A binder for this site on a BED-type domain-containing protein from Acetobacter faces a mixed chemical problem. Hydrophobic side chains lie among arginines, an aspartate and small hydroxyl groups, spread over strand, helix and loop, and covering one kind means accommodating the others.

The target sequence: MVLATDIDVKGTDGVWRPMIVLTALSMKPNDRKARSFRCRECKGHVRLHGPSKSGTMQAHAEHATRWAGCPRSDCYDEHGLCPHPNPAL

The starting minibinder, 87 residues long: SEEEEIKKKILKLIEKLMELLKKPGKIDEIYKTIHNLYKEIKKLPKHGQQLIQILVEFQPKVEKNPKNEDNEEKIKILRKLEKVANQ

Structure prediction before any mutation:
């Protein structure tokens, strides 16, 4: 699994743009709740996590629905990137 | 060295950001350039985290106010990034 430290964010104009997970986490909570985030690889919806309290996990994005076709998912089957079956639009 | 080549690319990308900020309607190119900067910074063995934190400070300023009125603050952050990259 490749840990996702970057994501796509949907702009107010409907255009997806790259963003660092740390940048997205620095948004005010209400602003972040209003935004859509997706995996840059498979385009599936993601949730954002801050760094773990123990320091063993850096800030990252996790697929809302796990996908074996994405290198950034913990269930990746190693058979190359395939688009998420339920992508963020 | 490889590290020096990465630093040269970083400095060139910072300069590109400063130029893009002077032009209207370049929001997509600015976001792409920030991301290219992030990818280069991740290659650095030292100081990468400090540079990432400055970049994280910069990007929200672009999103909240794309107009030229805040360019002085945005340029100040980019000068800080440039200074740290040269260390």
């Amino acid at each position: 699994m490749v840990l996702a430290t970057d994501i796509d964010v949907k702009g107010t104009d409907g255009v997806w743009r790259p963003m660092i997970v740390l940048t997205a986490l620095s948004m005010k909570p209400n602003d972040r709740k209003a935004r859509s985030f997706r995996c840059r690889e498979c385009k599936g919806h993601v949730r954002l996590h801050g760094p773990s309290k123990s320091g063993t996990m850096q800030a990252h994005a996790e697929h809302a629905t796990r996908w074996a076709g994405c290198p950034r998912s913990d269930c990746y089957d190693e058979h190359g990137l395939c688009p998420h079956p339920n992508p963020a639009l | 060295s490889e590290e020096e080549e990465i630093k040269k690319k970083i400095l060139k990308l910072i300069e590109k950001l400063m130029e893009l900020l002077k032009k209207p309607g370049k929001i997509d190119e600015i976001y792409k350039t920030i991301h290219n900067l992030y990818k280069e910074i991740k290659k650095l063995p030292k100081h990468g985290q400090q540079l990432i934190q400055i970049l994280v400070e910069f990007q929200p300023k672009v999103e909240k106010n794309p107009k030229n009125e805040d360019n002085e603050e945005k340029i100040k952050i980019l000068r800080k990034l440039e200074k740290v990259a040269n260390q």

Every structure and binding outcome here was computed, and none has been checked by experiment.

In the starting model, the binder's helix 2 set Asp28 and Tyr31 against target Arg17, while His35 and Tyr38 hydrogen-bonded to target Asp6 and Thr5, respectively. On helix 3, Leu55, Val56, Gln59 and Pro60 covered the target from Pro18 to Thr23, and Glu63 paired with target Arg35.

## Variant 1

With D28A, L55F, Q59D and E63S swapped in, the design ended up a far weaker predicted binder. The edits removed the partners of target Arg17 and Arg35, enlarged the residue on target Ile20, and replaced the binder's hydrogen-bonding Gln59 with a shorter acid. No reliable pose emerged, and the blame could not be divided.

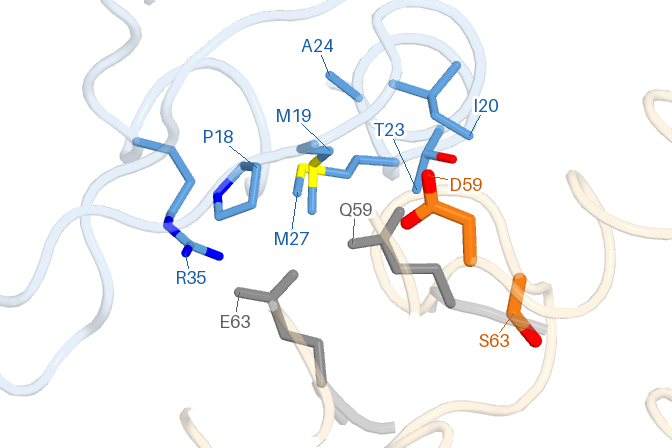
Q59D and E63S laid onto the earlier pose near target Pro18, Thr23 and Arg35, with old side chains gray, new ones orange and target residues blue. Each close-up shows one of several predicted models, with close polar atoms joined by dashes; the description keeps to bonds found in a majority of the models.

## Variant 2

For predicted binding, Y31E was severely detrimental. Glutamate still lay against target Arg17, as the tyrosine had, but binder His35 lost its hydrogen bond to target Asp6. An acid beside arginine looks attractive, yet a broad ring probably made the better surface for that flat guanidinium group.

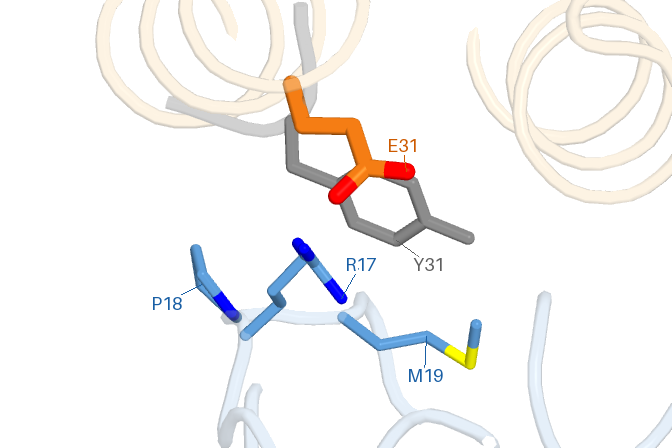
Y31E beside target Arg17, Pro18 and Met19.

## Variant 3

The computed consequence of I27V, D28E, H35R and L55V was greatly weakened binding. The complex could not be modelled with confidence. Binder His35 had nestled against target Asp6, Pro18 and Arg40, where an arginine might bring crowding and repulsion, though any of the edits could have contributed.

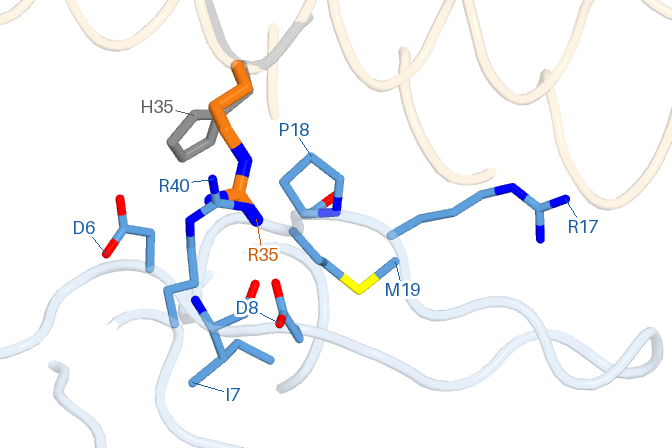
H35R laid onto the earlier pose, near target Asp6, Pro18 and Arg40.

## Variant 4

Set against the running best, V56S was predicted to bind far worse. Serine still touched target Leu22 from helix 3, so the contacts alone did not explain the drop. Presumably a small hydroxyl group was a poor substitute for valine's branched hydrocarbon against a leucine.

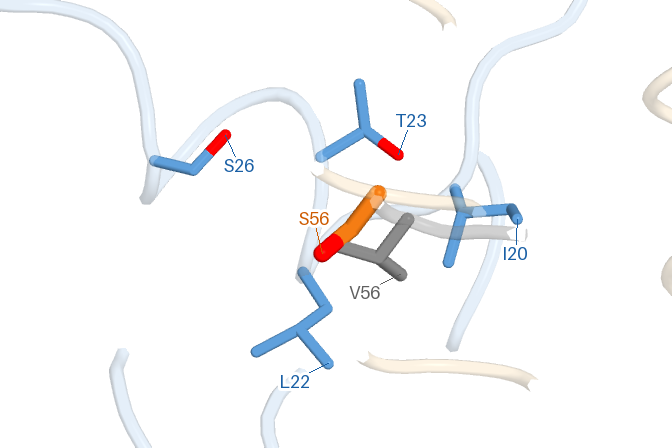
V56S with target Ile20, Leu22 and Thr23.

## Variant 5

The call for Y31D with E63D was that predicted binding went sharply down. There was no trustworthy pose to inspect. The ring on target Arg17 had again become an acid, and the shorter binder Asp63 may also have struggled to reach target Arg35.

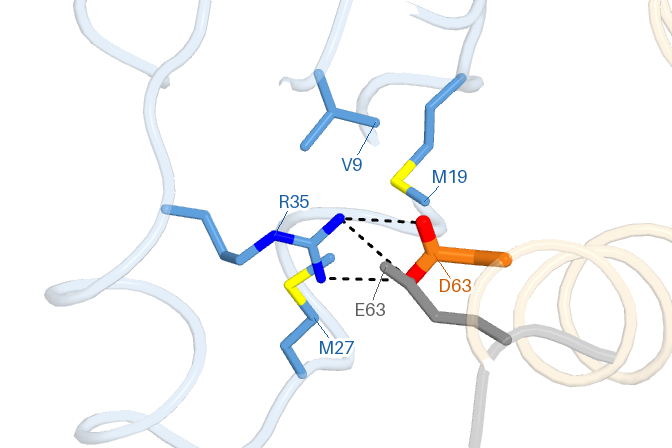
E63D with target Met19, Met27 and Arg35.

## Variant 6

Swapping in Y31F and K32E gave a stronger predicted binder. Phe31 kept the contact with target Arg17 and added Pro18, which binder Glu32 also reached, whereas the lysine had lacked a steady partner. Binder Gln59 gained a hydrogen bond to the backbone of target Ile20. Fuller coverage of this strand probably helped, though neither edit was tested alone. Both were carried forward.

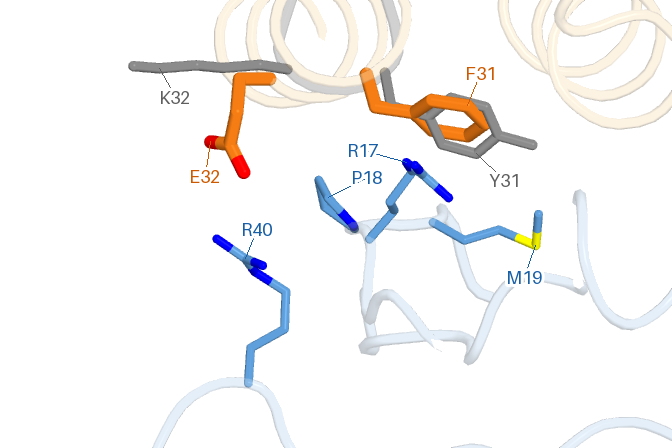
Y31F and K32E near target Arg17, Pro18 and Arg40.

## Variant 7

Together, D28S, Y38G, L55A and Q59T were highly detrimental to modelled binding. The pose shifted, leaving binder Ser28, Ala55 and Thr59 without steady contacts and Gly38 only grazing target Ile20. Shrinking these side chains at once apparently stripped away too much packing and polar pairing to hold the helices in place.

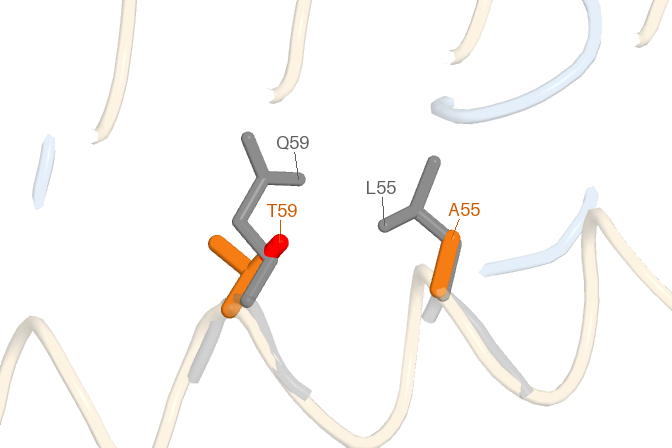
Q59T and L55A, with the old binder laid onto the new pose.

## Variant 8

The predicted consequence of Y38H was strengthened binding. Tyrosine had hydrogen-bonded to target Thr5; histidine bonded to Asp6 instead, while resting against Thr5 and Ile20. Salt bridges also appeared from binder Lys42 to target Asp6 and from binder Glu32 to target Arg40. The smaller ring may have let helix 2 settle closer. This became the running best.

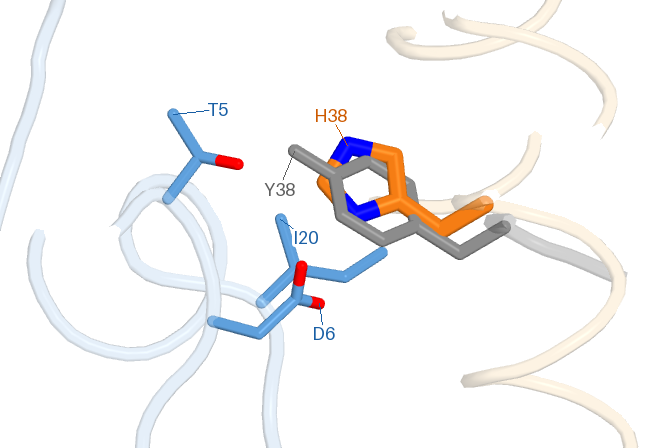
Y38H among target Thr5, Asp6 and Ile20.

## Variant 9

The variant carrying D28E, E32L, H38W and V56Y was predicted to bind far worse than the running best. It yielded no dependable pose. The edits removed side chains that had paired with target Arg40 and Asp6, and the large new rings may have crowded the surface around target Ile20.

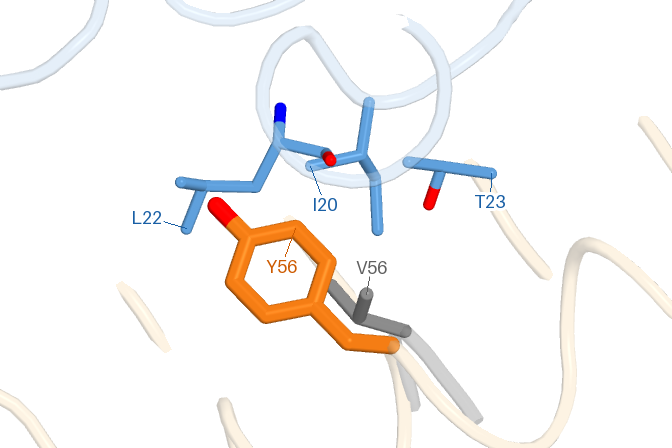
V56Y laid onto the earlier pose beside target Ile20, Leu22 and Thr23.

## Variant 10

For I27E, F31Y, E32K and H38Y, computed binding was steeply down. This was the starting design again, with a glutamate at position 27 that found no partner. Binder positions 31 and 32 let go of target Pro18, and the salt bridges to target Arg40 and Asp6 disappeared. Undoing the earlier gains plausibly accounted for much of the loss.

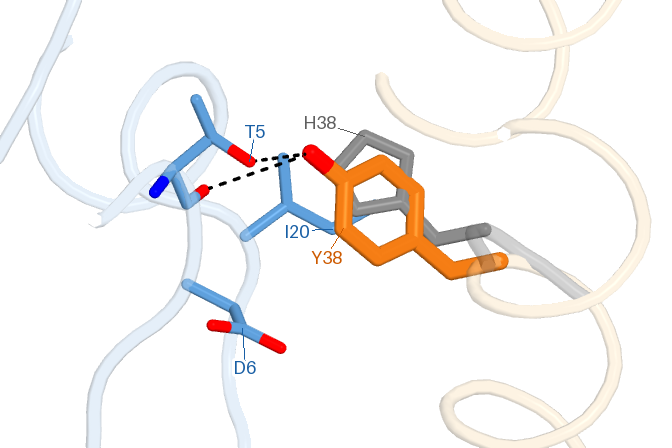
H38Y beside target Thr5, Asp6 and Ile20.

## Variant 11

With F31Y, H38F, Q59Y and P60S in place, the design ended up a much weaker binder in the prediction. The pose moved, and binder Phe38 lay on target Thr23 instead of bonding to Asp6. Binder Tyr59 touched target Met19 but made none of glutamine's hydrogen bonds, and the salt bridges to target Arg17 and Arg40 broke. Those hydrogen bonds had probably helped set the binder's register.

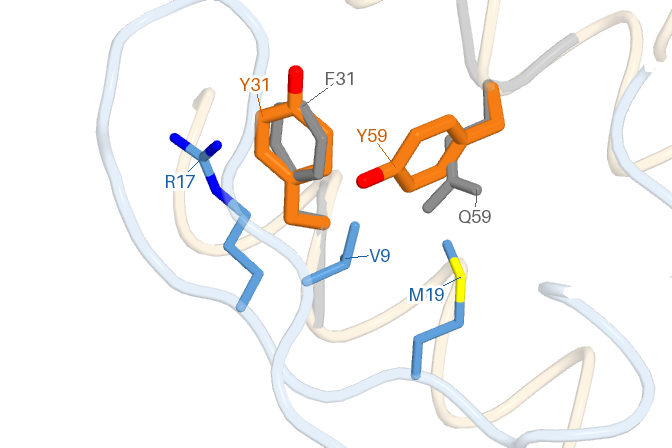
Q59Y and F31Y near target Arg17 and Met19, with the old binder laid onto the new pose.

## Variant 12

For modelled binding, I27L, F31Y, K39Q and P60A were jointly beneficial. Binder Leu27 leaned on target Arg17, which isoleucine had only brushed, and Gln39 gave a previously idle position a hydrogen bond to target Asp6. Binder Tyr31 held both target Arg17 and Pro18, as phenylalanine had, while Ala60 touched target Thr23 more lightly than proline. The added helix 2 contacts were a plausible cause, though none was isolated. All four edits entered the running best.

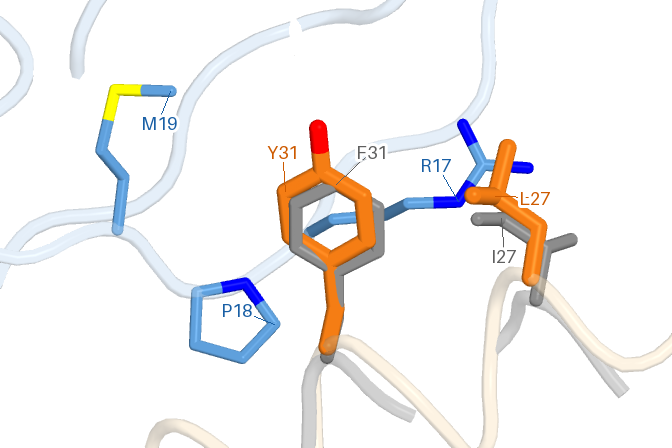
F31Y and I27L with target Arg17 and Pro18.

## Variant 13

The expected consequence of L27D and E32S was roughly preserved binding. The new side chains only skimmed target Arg17 and Pro18, respectively, suggesting that close packing from these two positions was dispensable here. The running best stayed as it was.

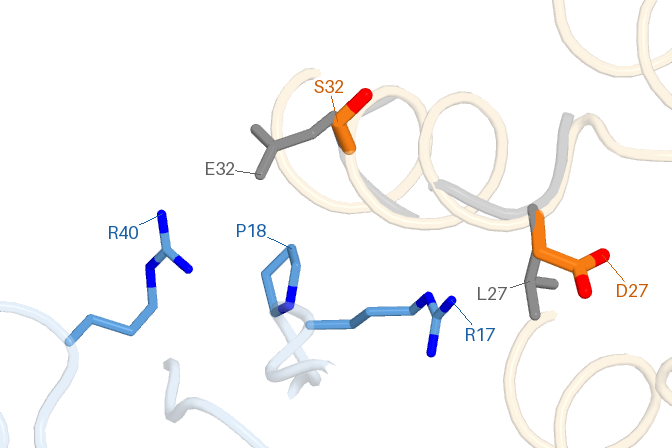
E32S and L27D near target Arg17, Pro18 and Arg40.

## Variant 14

Compared with the running best, L27W with I52L was judged about equivalent in predicted binding. Tryptophan took over leucine's contact with target Arg17, and binder Leu52 engaged target Ile20 and Leu22 more fully than isoleucine had. Binder Glu32 and Gln59 lost their interactions with target Pro18, perhaps offsetting that gain. Neither edit was kept.

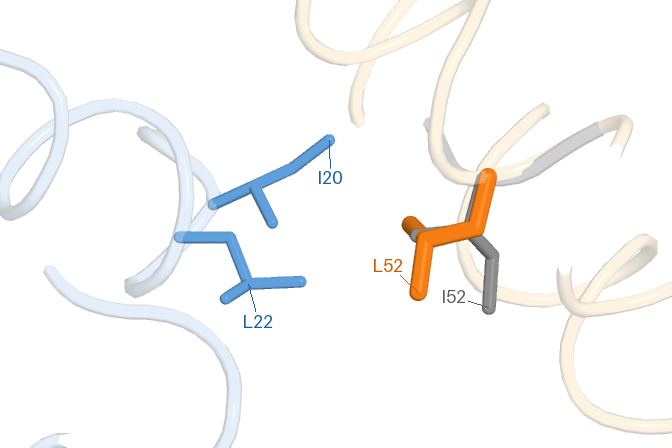
I52L beside target Ile20 and Leu22.

## Variant 15

For L27E with L44F, predicted binding came out essentially flat. Binder Glu27 gave up the contact with target Arg17 and formed no salt bridge, while loop position 44 had no steady target contact with either side chain. Position 27 again looked tolerant, and the running best was unchanged.

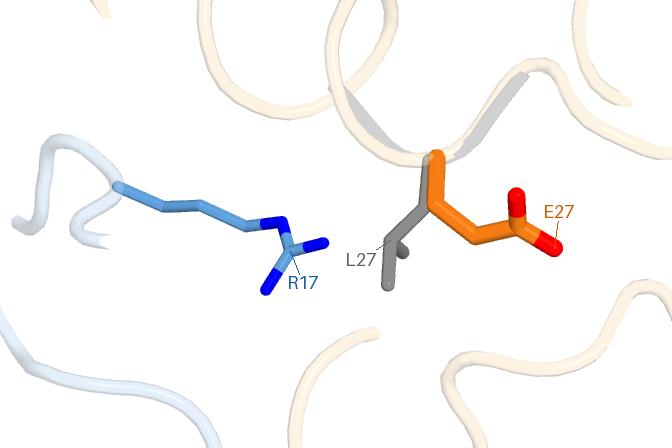
L27E near target Arg17.

## Variant 16

Swapping in H35R and Q59W left a far weaker predicted binder. No convincing pose was found. Binder Gln59 had hydrogen-bonded to target Thr23 and the backbone of Pro18 and Ile20, a network that tryptophan could hardly reproduce. Arginine at binder position 35, beside target Arg40, may have shared the blame.

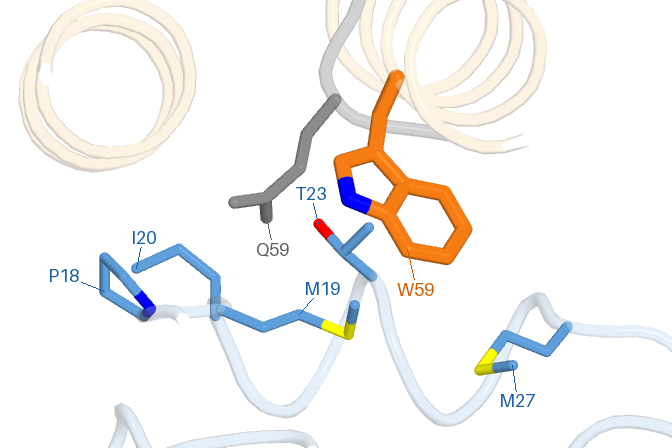
Q59W with target Pro18, Met19, Ile20 and Thr23.

## The overall best

Variant 12 was the best design, predicted to bind far better than the start and modelled with a confident interface. Its net edits were I27L, K32E, Y38H, K39Q and P60A.

Its sequence: SEEEEIKKKILKLIEKLMELLKKPGKLDEIYETIHNLHQEIKKLPKHGQQLIQILVEFQAKVEKNPKNEDNEEKIKILRKLEKVANQ

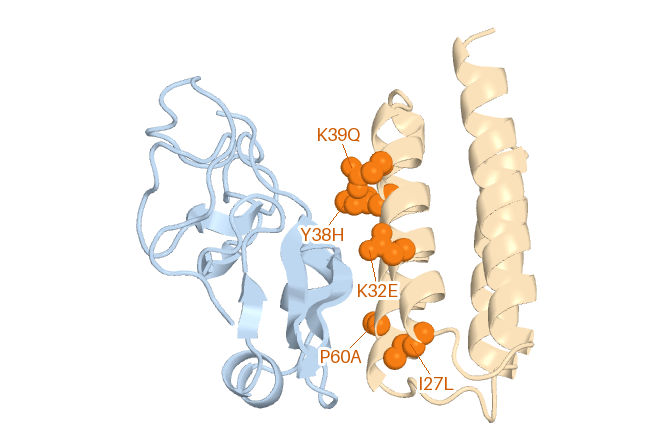
The final complex, with the target pale blue, the binder pale orange and side chains that differ from the start as orange spheres.

## What the target wants

On binder helix 2, the predictions favored an aromatic ring at position 31, tyrosine or phenylalanine, against target Arg17 and Pro18. They preferred histidine to tyrosine at 38, where it joined Gln39 and Lys42 in a polar cluster around target Asp6. On helix 3, they favored a compact hydrophobic residue, valine, at 56 against target Leu22. Positions 31, 38 and 56 had the clearest evidence, since each was edited alone.

The favored designs also kept binder Asp28 and Glu63 paired with target Arg17 and Arg35, His35 against target Pro18, Leu55 on target Ile20, and Gln59 bonded to the target's strand backbone. These were only changed in groups, so their individual importance remained an inference. Binder positions 27, 32 and 52 appeared more forgiving.

The predictions disfavored an acid at 31, serine at 56, and combinations that shrank several interface residues or put bulky replacements at 35, 38, 56 or 59.